A protein surface that mixes acidic side chains, exposed backbone and small hydrophobic patches poses a problem of chemical matching, because a binder has to make up for the water it displaces from each polar group. The site studied here, on a UbiX family flavin prenyltransferase from Thermoproteota, was such a surface, formed by strands with neighboring helices and loops.

The target sequence was: MIDSRRSEVLKVFLGITGASGCVLAIRFAELLKKLNSYIVASYTSNALLVADSECVSREWFISKLGEYVDELYDENRIDASIASSSNTLDVYTLIPASIKTLALIVNGIGSNLITRAILNGLRMKRKVIAIVRESPLGEIELKILYRAARAGIIIIPAVIGFYAYPQNLGDIVDFIIGKVFDVLELQHSLYRRWKSAKETKTQDPCQILYGSKDS

The starting design, a 73-residue minibinder, was: NDYRLLARFAARRVRRRLRQLGPSRANRRLRRAALRILRRAASGGDGSERFYARANERLNRINRQLHEAIRRQ

Structure prediction before any mutation:
């Protein structure tokens, strides 16, 4: 659950790039909407290719995002208003962040709206968070990730926290988004904390996959 | 294709915010500006991607102004 006791409206940039995890972007926007956040989103053409593959269709994806965000742009809208000091947002996110996009950013290449917005966020010393989904990672990818971290990007890998006892896909998604909320210092109950995972009604991953049904 | 879809949802957001906008003198001017932008977008212009990209931009910009005005109420 999202704690709505925050009094200030959070203004968030949501950049959506070509990596697996379109559903993460939608869920993040949905949860921010519940906090009455102001959301400016942009997507790449590669993100639409991914959405066609894993998120119903690009039309569905755009439509669903449109339900939650306040401004929605494709990557080709190089409007300086998002990158200007008069329109600087509070938080900048890449969800998901492709290795390609991170490579452009760490080399200072503002080739589209997303890379321009992220570079402005870094320049203006705002929190910049990237959910990275790539597997496997070789030396080339790891070097890019290291440089991104050195530039001030907070890297959150899109990984499963089994200790949270996920019961379904939604729980896995909410664990990952919950880590973003942790970085933003937003109170939430999206996932179970490490110290107290056992409850009488919740099965651990081994019980779900291998628990006795007919022993 | 995408630009028409973007402009359509931007227009829906603007109309929603217009329903939330209170009746002050300053808000009356903002309401009139938003309605002009909505009418232009609904006209479809020349039907081009450029027209709808501009419509989306104008709708997003007025939506931002509406948001700020509603917050000050």
């Amino acid at each position: 659950m999202i704690d709505s006791r925050r009094s200030e409206v959070l203004k968030v940039f949501l950049g959506i790039t070509g990596a697996s995890g379109c559903v993460l972007a939608i869920r993040f926007a949905e949860l921010l909407k519940k906090l009455n956040s102001y959301i400016v989103a942009s997507y790449t053409s590669n993100a639409l290719l991914v959405a066609d593959s894993e998120c119903v269709s690009r039309e569905w994806f755009i439509s669903k995002l449109g339900e939650y965000v306040d401004e929605l742009y494709d990557e080709n809208r190089i409007d300086a208003s998002i990158a200007s000091s008069s329109n600087t947002l509070d938080v900048y996110t890449l969800i998901p962040a492709s290795i390609k996009t991170l490579a452009l950013i760490v080399n200072g290449i503002g080739s589209n709206l997303i890379t321009r917005a992220i570079l402005n966020g870094l320049r203006m010393k705002r929190k910049v968070i990237a959910i990275v989904r790539e597997s496997p990672l070789g030396e080339i990818e790891l070097k890019i990730l290291y440089r991104a971290a050195r530039a001030g990007i907070i890297i959150i890998p899109a990984v499963i926290g089994f200790y949270a006892y996920p019961q379904n896909l939604g729980d896995i998604v909410d664990f990952i988004i919950g880590k973003v909320f942790d970085v933003l210092e937003l109170q939430h109950s999206l996932y179970r904390r490490w110290k107290s995972a056992k409850e009488t009604k919740t099965q651990d991953p081994c019980q779900i996959l291998y628990g006795s049904k007919d022993s | 294709n995408d630009y028409r879809l973007l402009a359509r949802f931007a227009a829906r957001r603007v109309r929603r915010r217009l329903r939330q906008l209170g009746p002050s003198r300053a808000n009356r001017r903002l309401r009139r500006a938003a309605l002009r932008i909505l009418r232009r977008a609904a006209s479809g212009g020349d039907g081009s991607e450029r027209f709808y990209a501009r419509a989306n931009e104008r709708l997003n910009r007025i939506n931002r102004q509406l948001h700020e005005a509603i917050r000050r109420q």

All structures and binding effects here were predicted by a model, and experiments might show otherwise.

The binder met the target with helices 1 and 3. Each mutant was made from the reference, meaning the best design so far, and compared with it. Edits always refer to binder residues, and target residues are marked as such.

The first mutant was E57D+N63Q, on helix 3. E57 lay near the like charge of target D79, and N63 hydrogen-bonded to the backbone of target D70. The pair was predicted to be tolerated, without gain, so the reference stayed. D57 formed a salt bridge with target R77, though still near target D79, while Q63 lost the backbone bond. A gain and a loss may have cancelled.

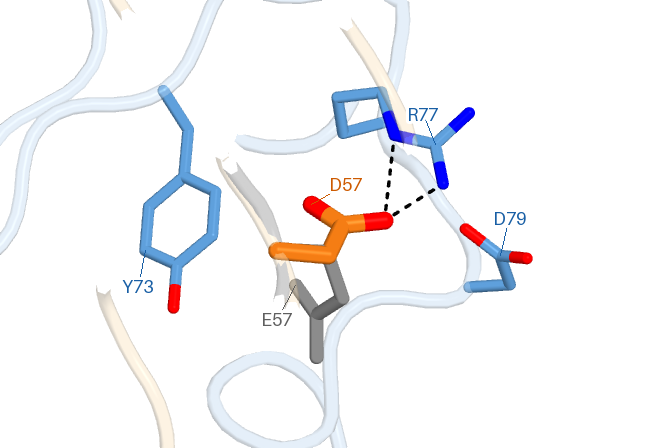
E57D beside target Y73, R77 and D79, with the old side chain gray, the new one orange and target residues blue. Each close-up shows one of several predicted models, with close polar atoms joined by dashes; some don't hold up in repeat predictions, and the text doesn't count them.

D2E+E57D combined the same edit near target D79 with one in helix 1, where D2 rested against target I62. The calculation favored this mutant, and it became the reference. The longer E2 reached target Y43 for packing and a hydrogen bond, despite nearing the negative target D74, and D57 again paired with target R77. Either new interaction could have helped, this time with N63 intact.

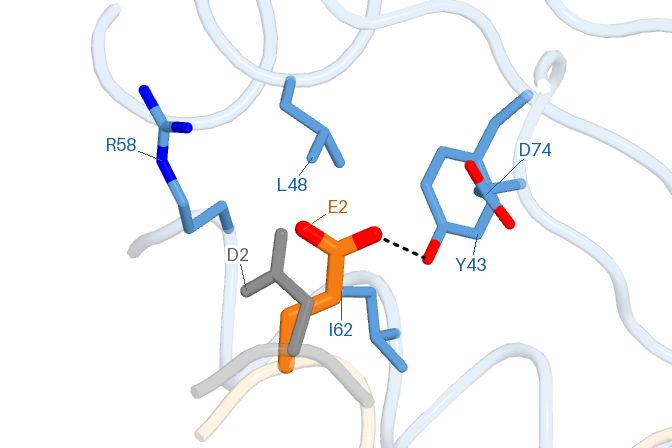
D2E with target Y43, I62 and D74.

In F9L+N56Y, the old F9 of helix 1 lay against target S63 and G66, and N56 of helix 3 hydrogen-bonded to the backbone of target L72. The combination was predicted to be severely damaging. No reliable binding arrangement emerged, so there were no contacts to inspect. A bulky tyrosine might not fit where a small amide met the strand, but the edits could not be separated.

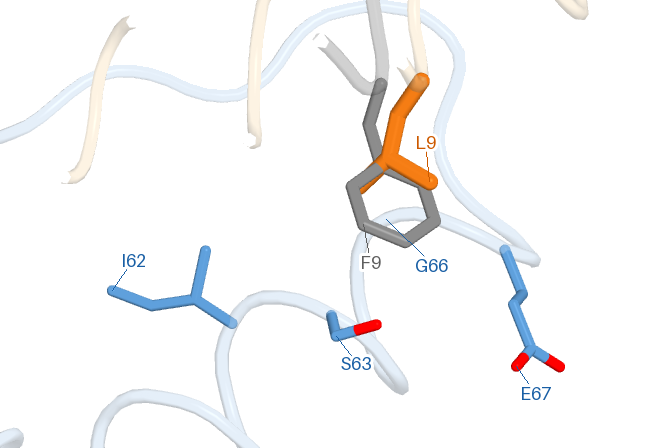
F9L near target I62, S63 and G66.

E2L+R13Y altered helix 1, where E2 contacted target Y43 and I62, and R13 hydrogen-bonded to the backbone of target G66, V69 and D70. It was strongly disfavored by the calculation. L2 kept only target I62, and binder N60 lost its bond to target L72. Y13 still bonded to the backbone from target G66 to V69, suggesting that such bonds alone were insufficient and that arginine's charge might matter beside target D70.

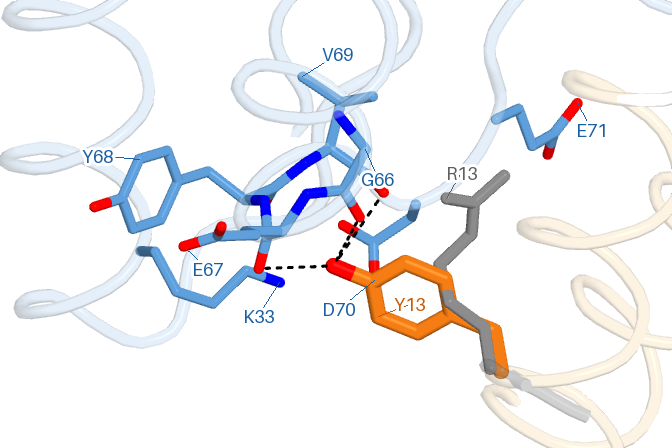
R13Y along the target stretch from G66 to E71.

D57Y+N63V replaced the salt-bridge partner of target R77 and the amide bonded to the backbone of target D70. The calculation disfavored it. Y57 only grazed target Y73, and V63 hardly reached the target. Two specific polar interactions had been exchanged for little packing, which probably explained the decline.

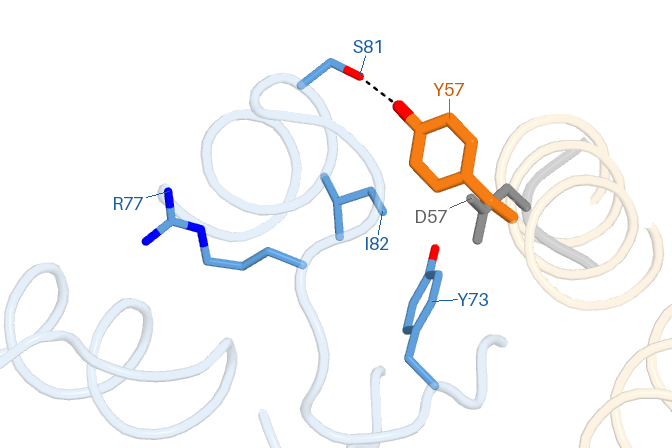
D57Y among target Y73, R77, S81 and I82.

R13Q+D57N put neutral amides in place of the arginine at the target's D70 loop and the aspartate paired with target R77. This was predicted to be highly damaging. Q13 retained a backbone bond only to target V69, and N57 bonded to target D79 instead of bridging to target R77. Relieving the repulsion at position 57 apparently could not make up for the lost charge pairing and arginine's reach.

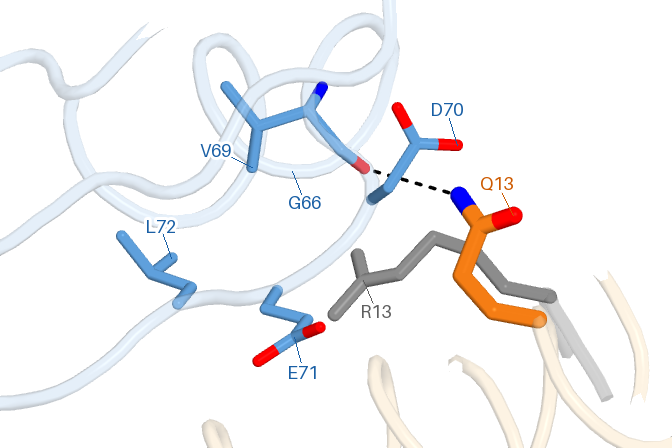
R13Q facing target G66, V69 and D70.

R13A+H67E changed the same loop-binding arginine along with H67 of helix 3, which leaned on target V9 and Y38. The calculation strongly disfavored the mutant and could not place it with confidence. Alanine has no side-chain hydrogen bond donors, and glutamate is a poor chemical match for a nonpolar patch, so either edit might have contributed.

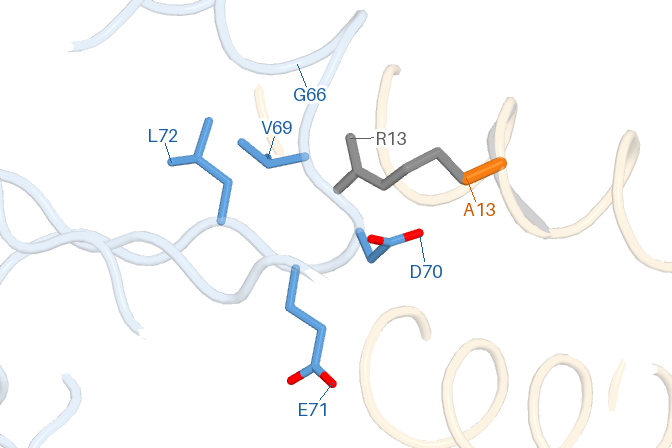
R13A, laid onto the earlier design's pose, with target G66, V69 and D70.

L38I+R71Q involved L38 in helix 2, which had no lasting target contact, and R71 near the end of helix 3, which touched target V9. The pair was predicted to be advantageous and was carried forward. I38 remained out of contact, and Q71 merely brushed target R6 and V9. The contacts did not explain the gain.

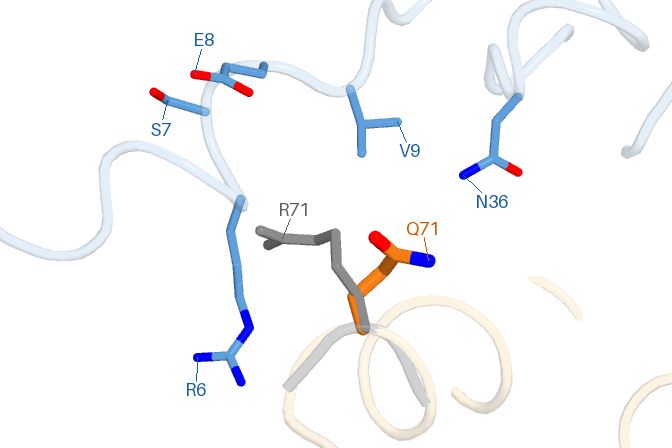
R71Q near target R6, E8 and V9.

F9L+A41V returned to the phenylalanine lying on target S63 and G66, adding an edit at a helix 2 position outside the interface. Favored by the calculation, this mutant became the reference. L9 packed against target I62 and S63, and V41 made no steady contact. Elsewhere, binder R64 gained a backbone hydrogen bond with target Y38. Leucine may have fitted the target helix better, although an indirect effect of V41 was possible. The result also pointed to N56Y as the likelier problem in F9L+N56Y.

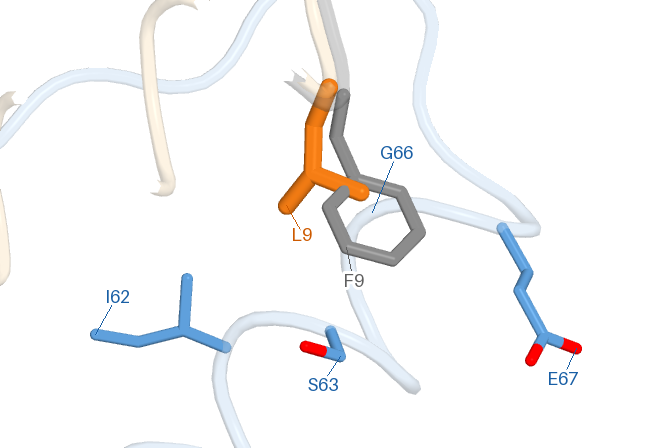
F9L against target I62, S63, G66 and E67.

L6F+L9H put rings in place of two helix 1 leucines, L6 against target Y43 and L72, and L9 against target I62 and S63. The predicted damage was large. F6 contacted target Y43, I62 and D74 but no longer target L72, H9 hydrogen-bonded to target S63, and binder E2 lost its hold on target Y43. The rings probably disturbed a fit that the leucines had allowed.

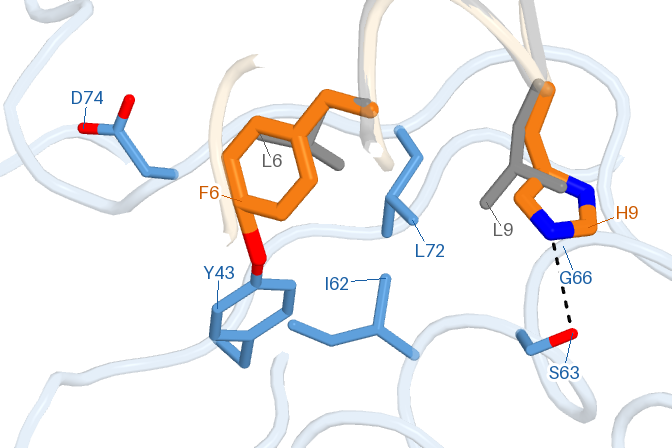
L6F and L9H with target Y43, I62, S63 and L72.

N60R+N63K changed two asparagines on helix 3. N60 packed against target E71 and Y73 and bonded to the backbone of target L72, while N63 bonded to that of target D70. The mutant was heavily disfavored, and the calculation found no dependable pose. Positive charges might seem suited to this acidic region, but long side chains probably could not reproduce the close approach of short amides to the backbone.

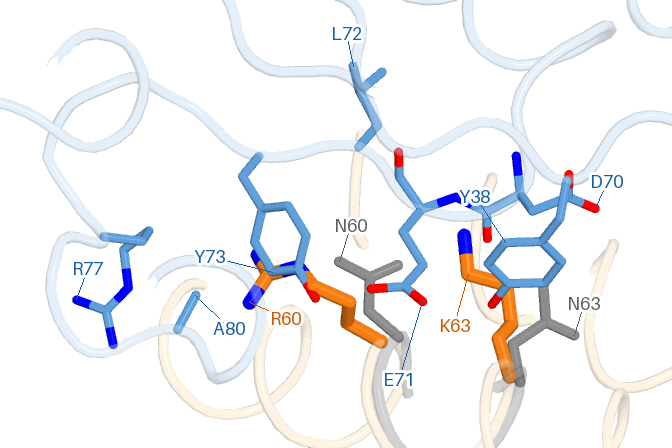
N60R and N63K, laid onto the earlier design's pose, beside target D70, E71, L72 and Y73.

N60L+Q71F replaced the asparagine bonded to target L72 and a glutamine that scarcely met target V9. It was predicted to be very damaging. L60 preserved the packing on target E71 and Y73 but lacked the backbone bond, and binder N56 lost its own bond to target L72. F71 had no steady contact. Since leucine is close to asparagine in size, the missing amide was the likely cause, though it was not tested alone.

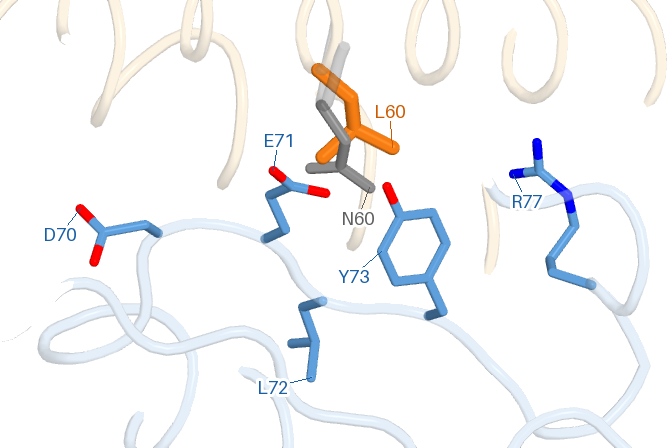
N60L next to target E71, L72 and Y73.

N56S+R64E also lay on helix 3. N56 bonded to the backbone of target L72, while R64 packed on target Y38 and E71, formed a salt bridge with the latter, and hydrogen-bonded to target Y38 and S81. The calculation disfavored this pair by a wide margin. S56 barely reached target L72, and E64 kept the backbone bond with target Y38 but set a negative charge beside target E71. Both lost reach and repulsion plausibly contributed.

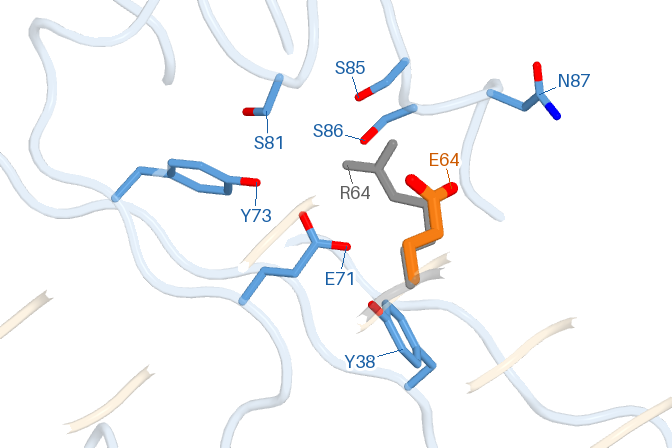
R64E among target Y38, E71 and S81.

N27A+Q65R edited positions in helices 2 and 3, neither of which consistently touched the target. The edits were predicted to be tolerated but brought no advantage, and they were not kept. The new side chains also stayed clear of the target, consistent with the unchanged prediction.

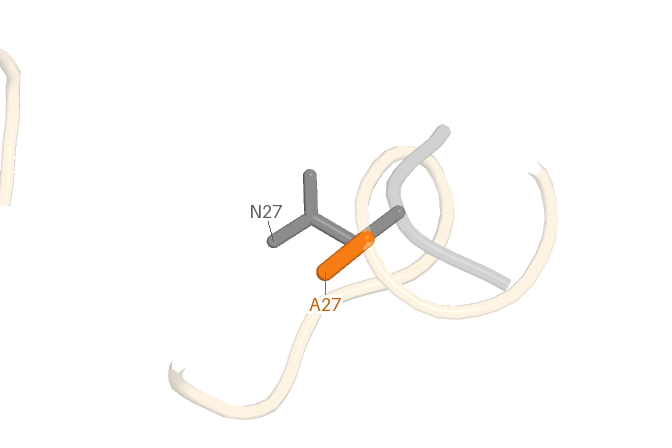
N27A, with no target residue close enough to be drawn.

L6A+R64K shortened the leucine on target Y43 and L72 and swapped the arginine at target Y38, E71 and S81 for another cation. It was strongly disfavored by the calculation. A6 lost contact, and the nearby binder residues E2 and Y3 lost their hydrogen bonds to target Y43 and D74. K64 bonded only to target N87. Charge alone apparently did not preserve the contacts of arginine's flat guanidinium group, although the missing leucine could also have accounted for the decline.

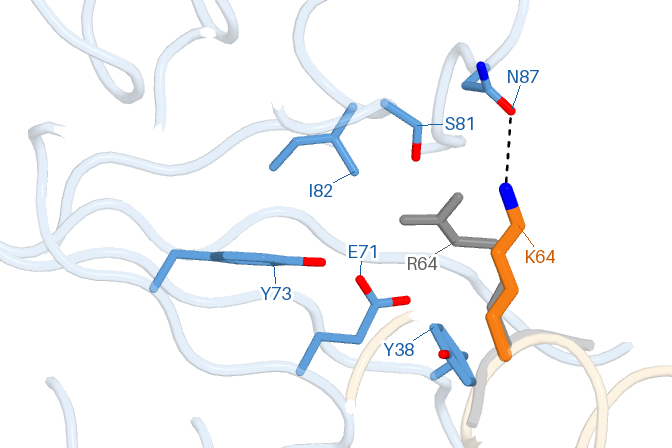
R64K with target Y38, E71, S81 and N87.

E2D+H67F restored the starting residue where E2 bonded to target Y43, and replaced the histidine on target V9 and Y38. The calculation was indifferent, and the reference stood. F67 kept the same packing partners, while D2 lost target Y43 and only skimmed the surface. That hydrogen bond therefore seemed dispensable here, unless the phenylalanine had compensated for it.

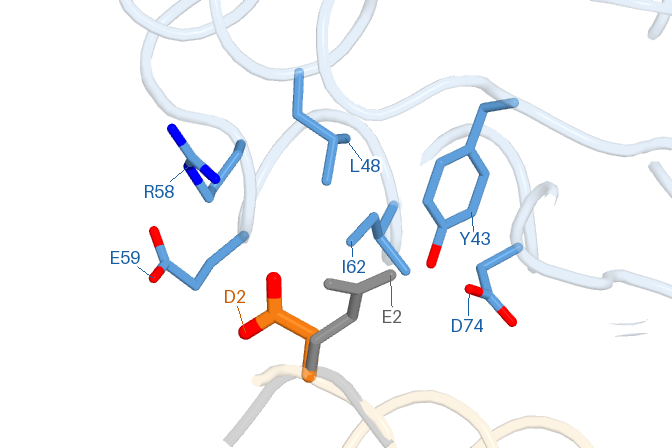
E2D near target Y43, L48, R58 and I62.

N60R+N63R placed arginines where the asparagines bonded to the backbone of target L72 and D70. Severe damage was predicted, with no trustworthy placement of the binder. As with N60R+N63K, the likely difficulty was fitting long, charged side chains where the helix ran close to the target backbone.

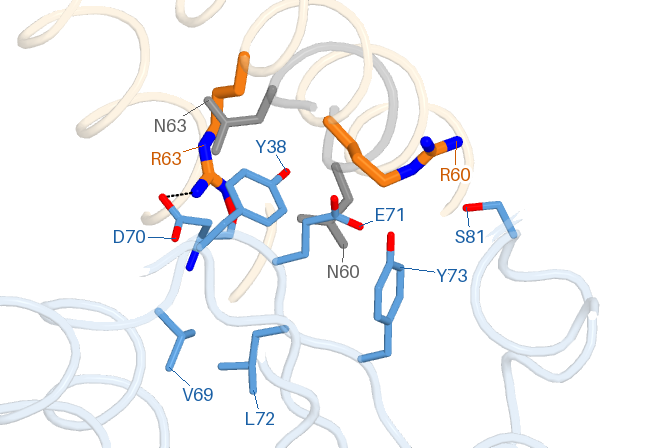
N60R and N63R with target Y38, D70, E71, L72 and Y73.

A53R+H67F paired an edit at A53, a helix 3 residue without steady target contact, with the ring exchange at target V9 and Y38. It was predicted to be tolerated, leaving the reference unchanged. R53 came near the like charge of target R77, and F67 again packed as histidine had. Together with E2D+H67F, this suggested that either ring could serve at position 67.

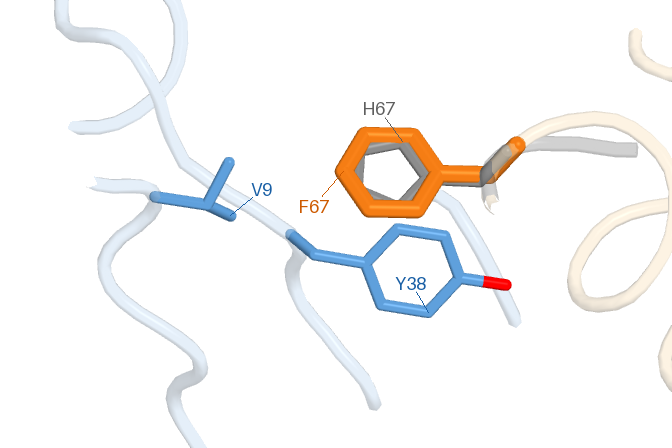
H67F against target V9 and Y38.

The best design overall carried D2E+F9L+L38I+A41V+E57D+R71Q. The calculation strongly favored it over the start, and its interface was predicted with confidence.

Its sequence was: NEYRLLARLAARRVRRRLRQLGPSRANRRLRRAALRIIRRVASGGDGSERFYARANDRLNRINRQLHEAIQRQ

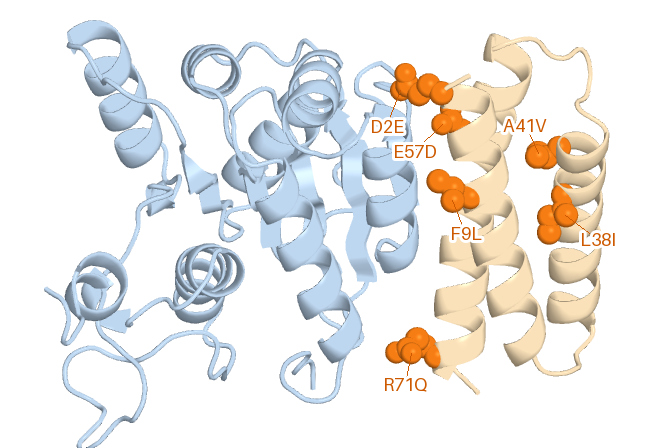
The whole final complex, with the target pale blue, the binder pale orange and side chains that differ from the start as orange spheres.

Taken together, the predictions favored a binder that satisfied the target's exposed backbone. On helix 3, this meant short amides: N56 and N60 at target L72, and N63 at target D70, although glutamine was tolerated at 63 in one pairing. They also favored arginine at binder position 13, reaching the target's D70 loop, and at 64, lying across target Y38 and E71. Leucines at binder positions 5, 6 and 9 covered the patch around target Y43, I62 and L72. Aspartate at 57 paired with target R77, and histidine or phenylalanine at 67 suited target V9 and Y38. Binder Y3 and R17 added contacts with target D74 and D70 but were never varied, while position 2 accepted either acidic residue.

The calculation disfavored mutants that put long cations or hydrophobic groups in place of the interface asparagines, replaced binder R13 or R64, or made position 6 much larger or smaller. Because the edits came in pairs, these preferences remained inferences about individual positions. On this acidic surface, predicted binding appeared to depend more on side-chain length, shape and hydrogen-bond geometry than on added positive charge.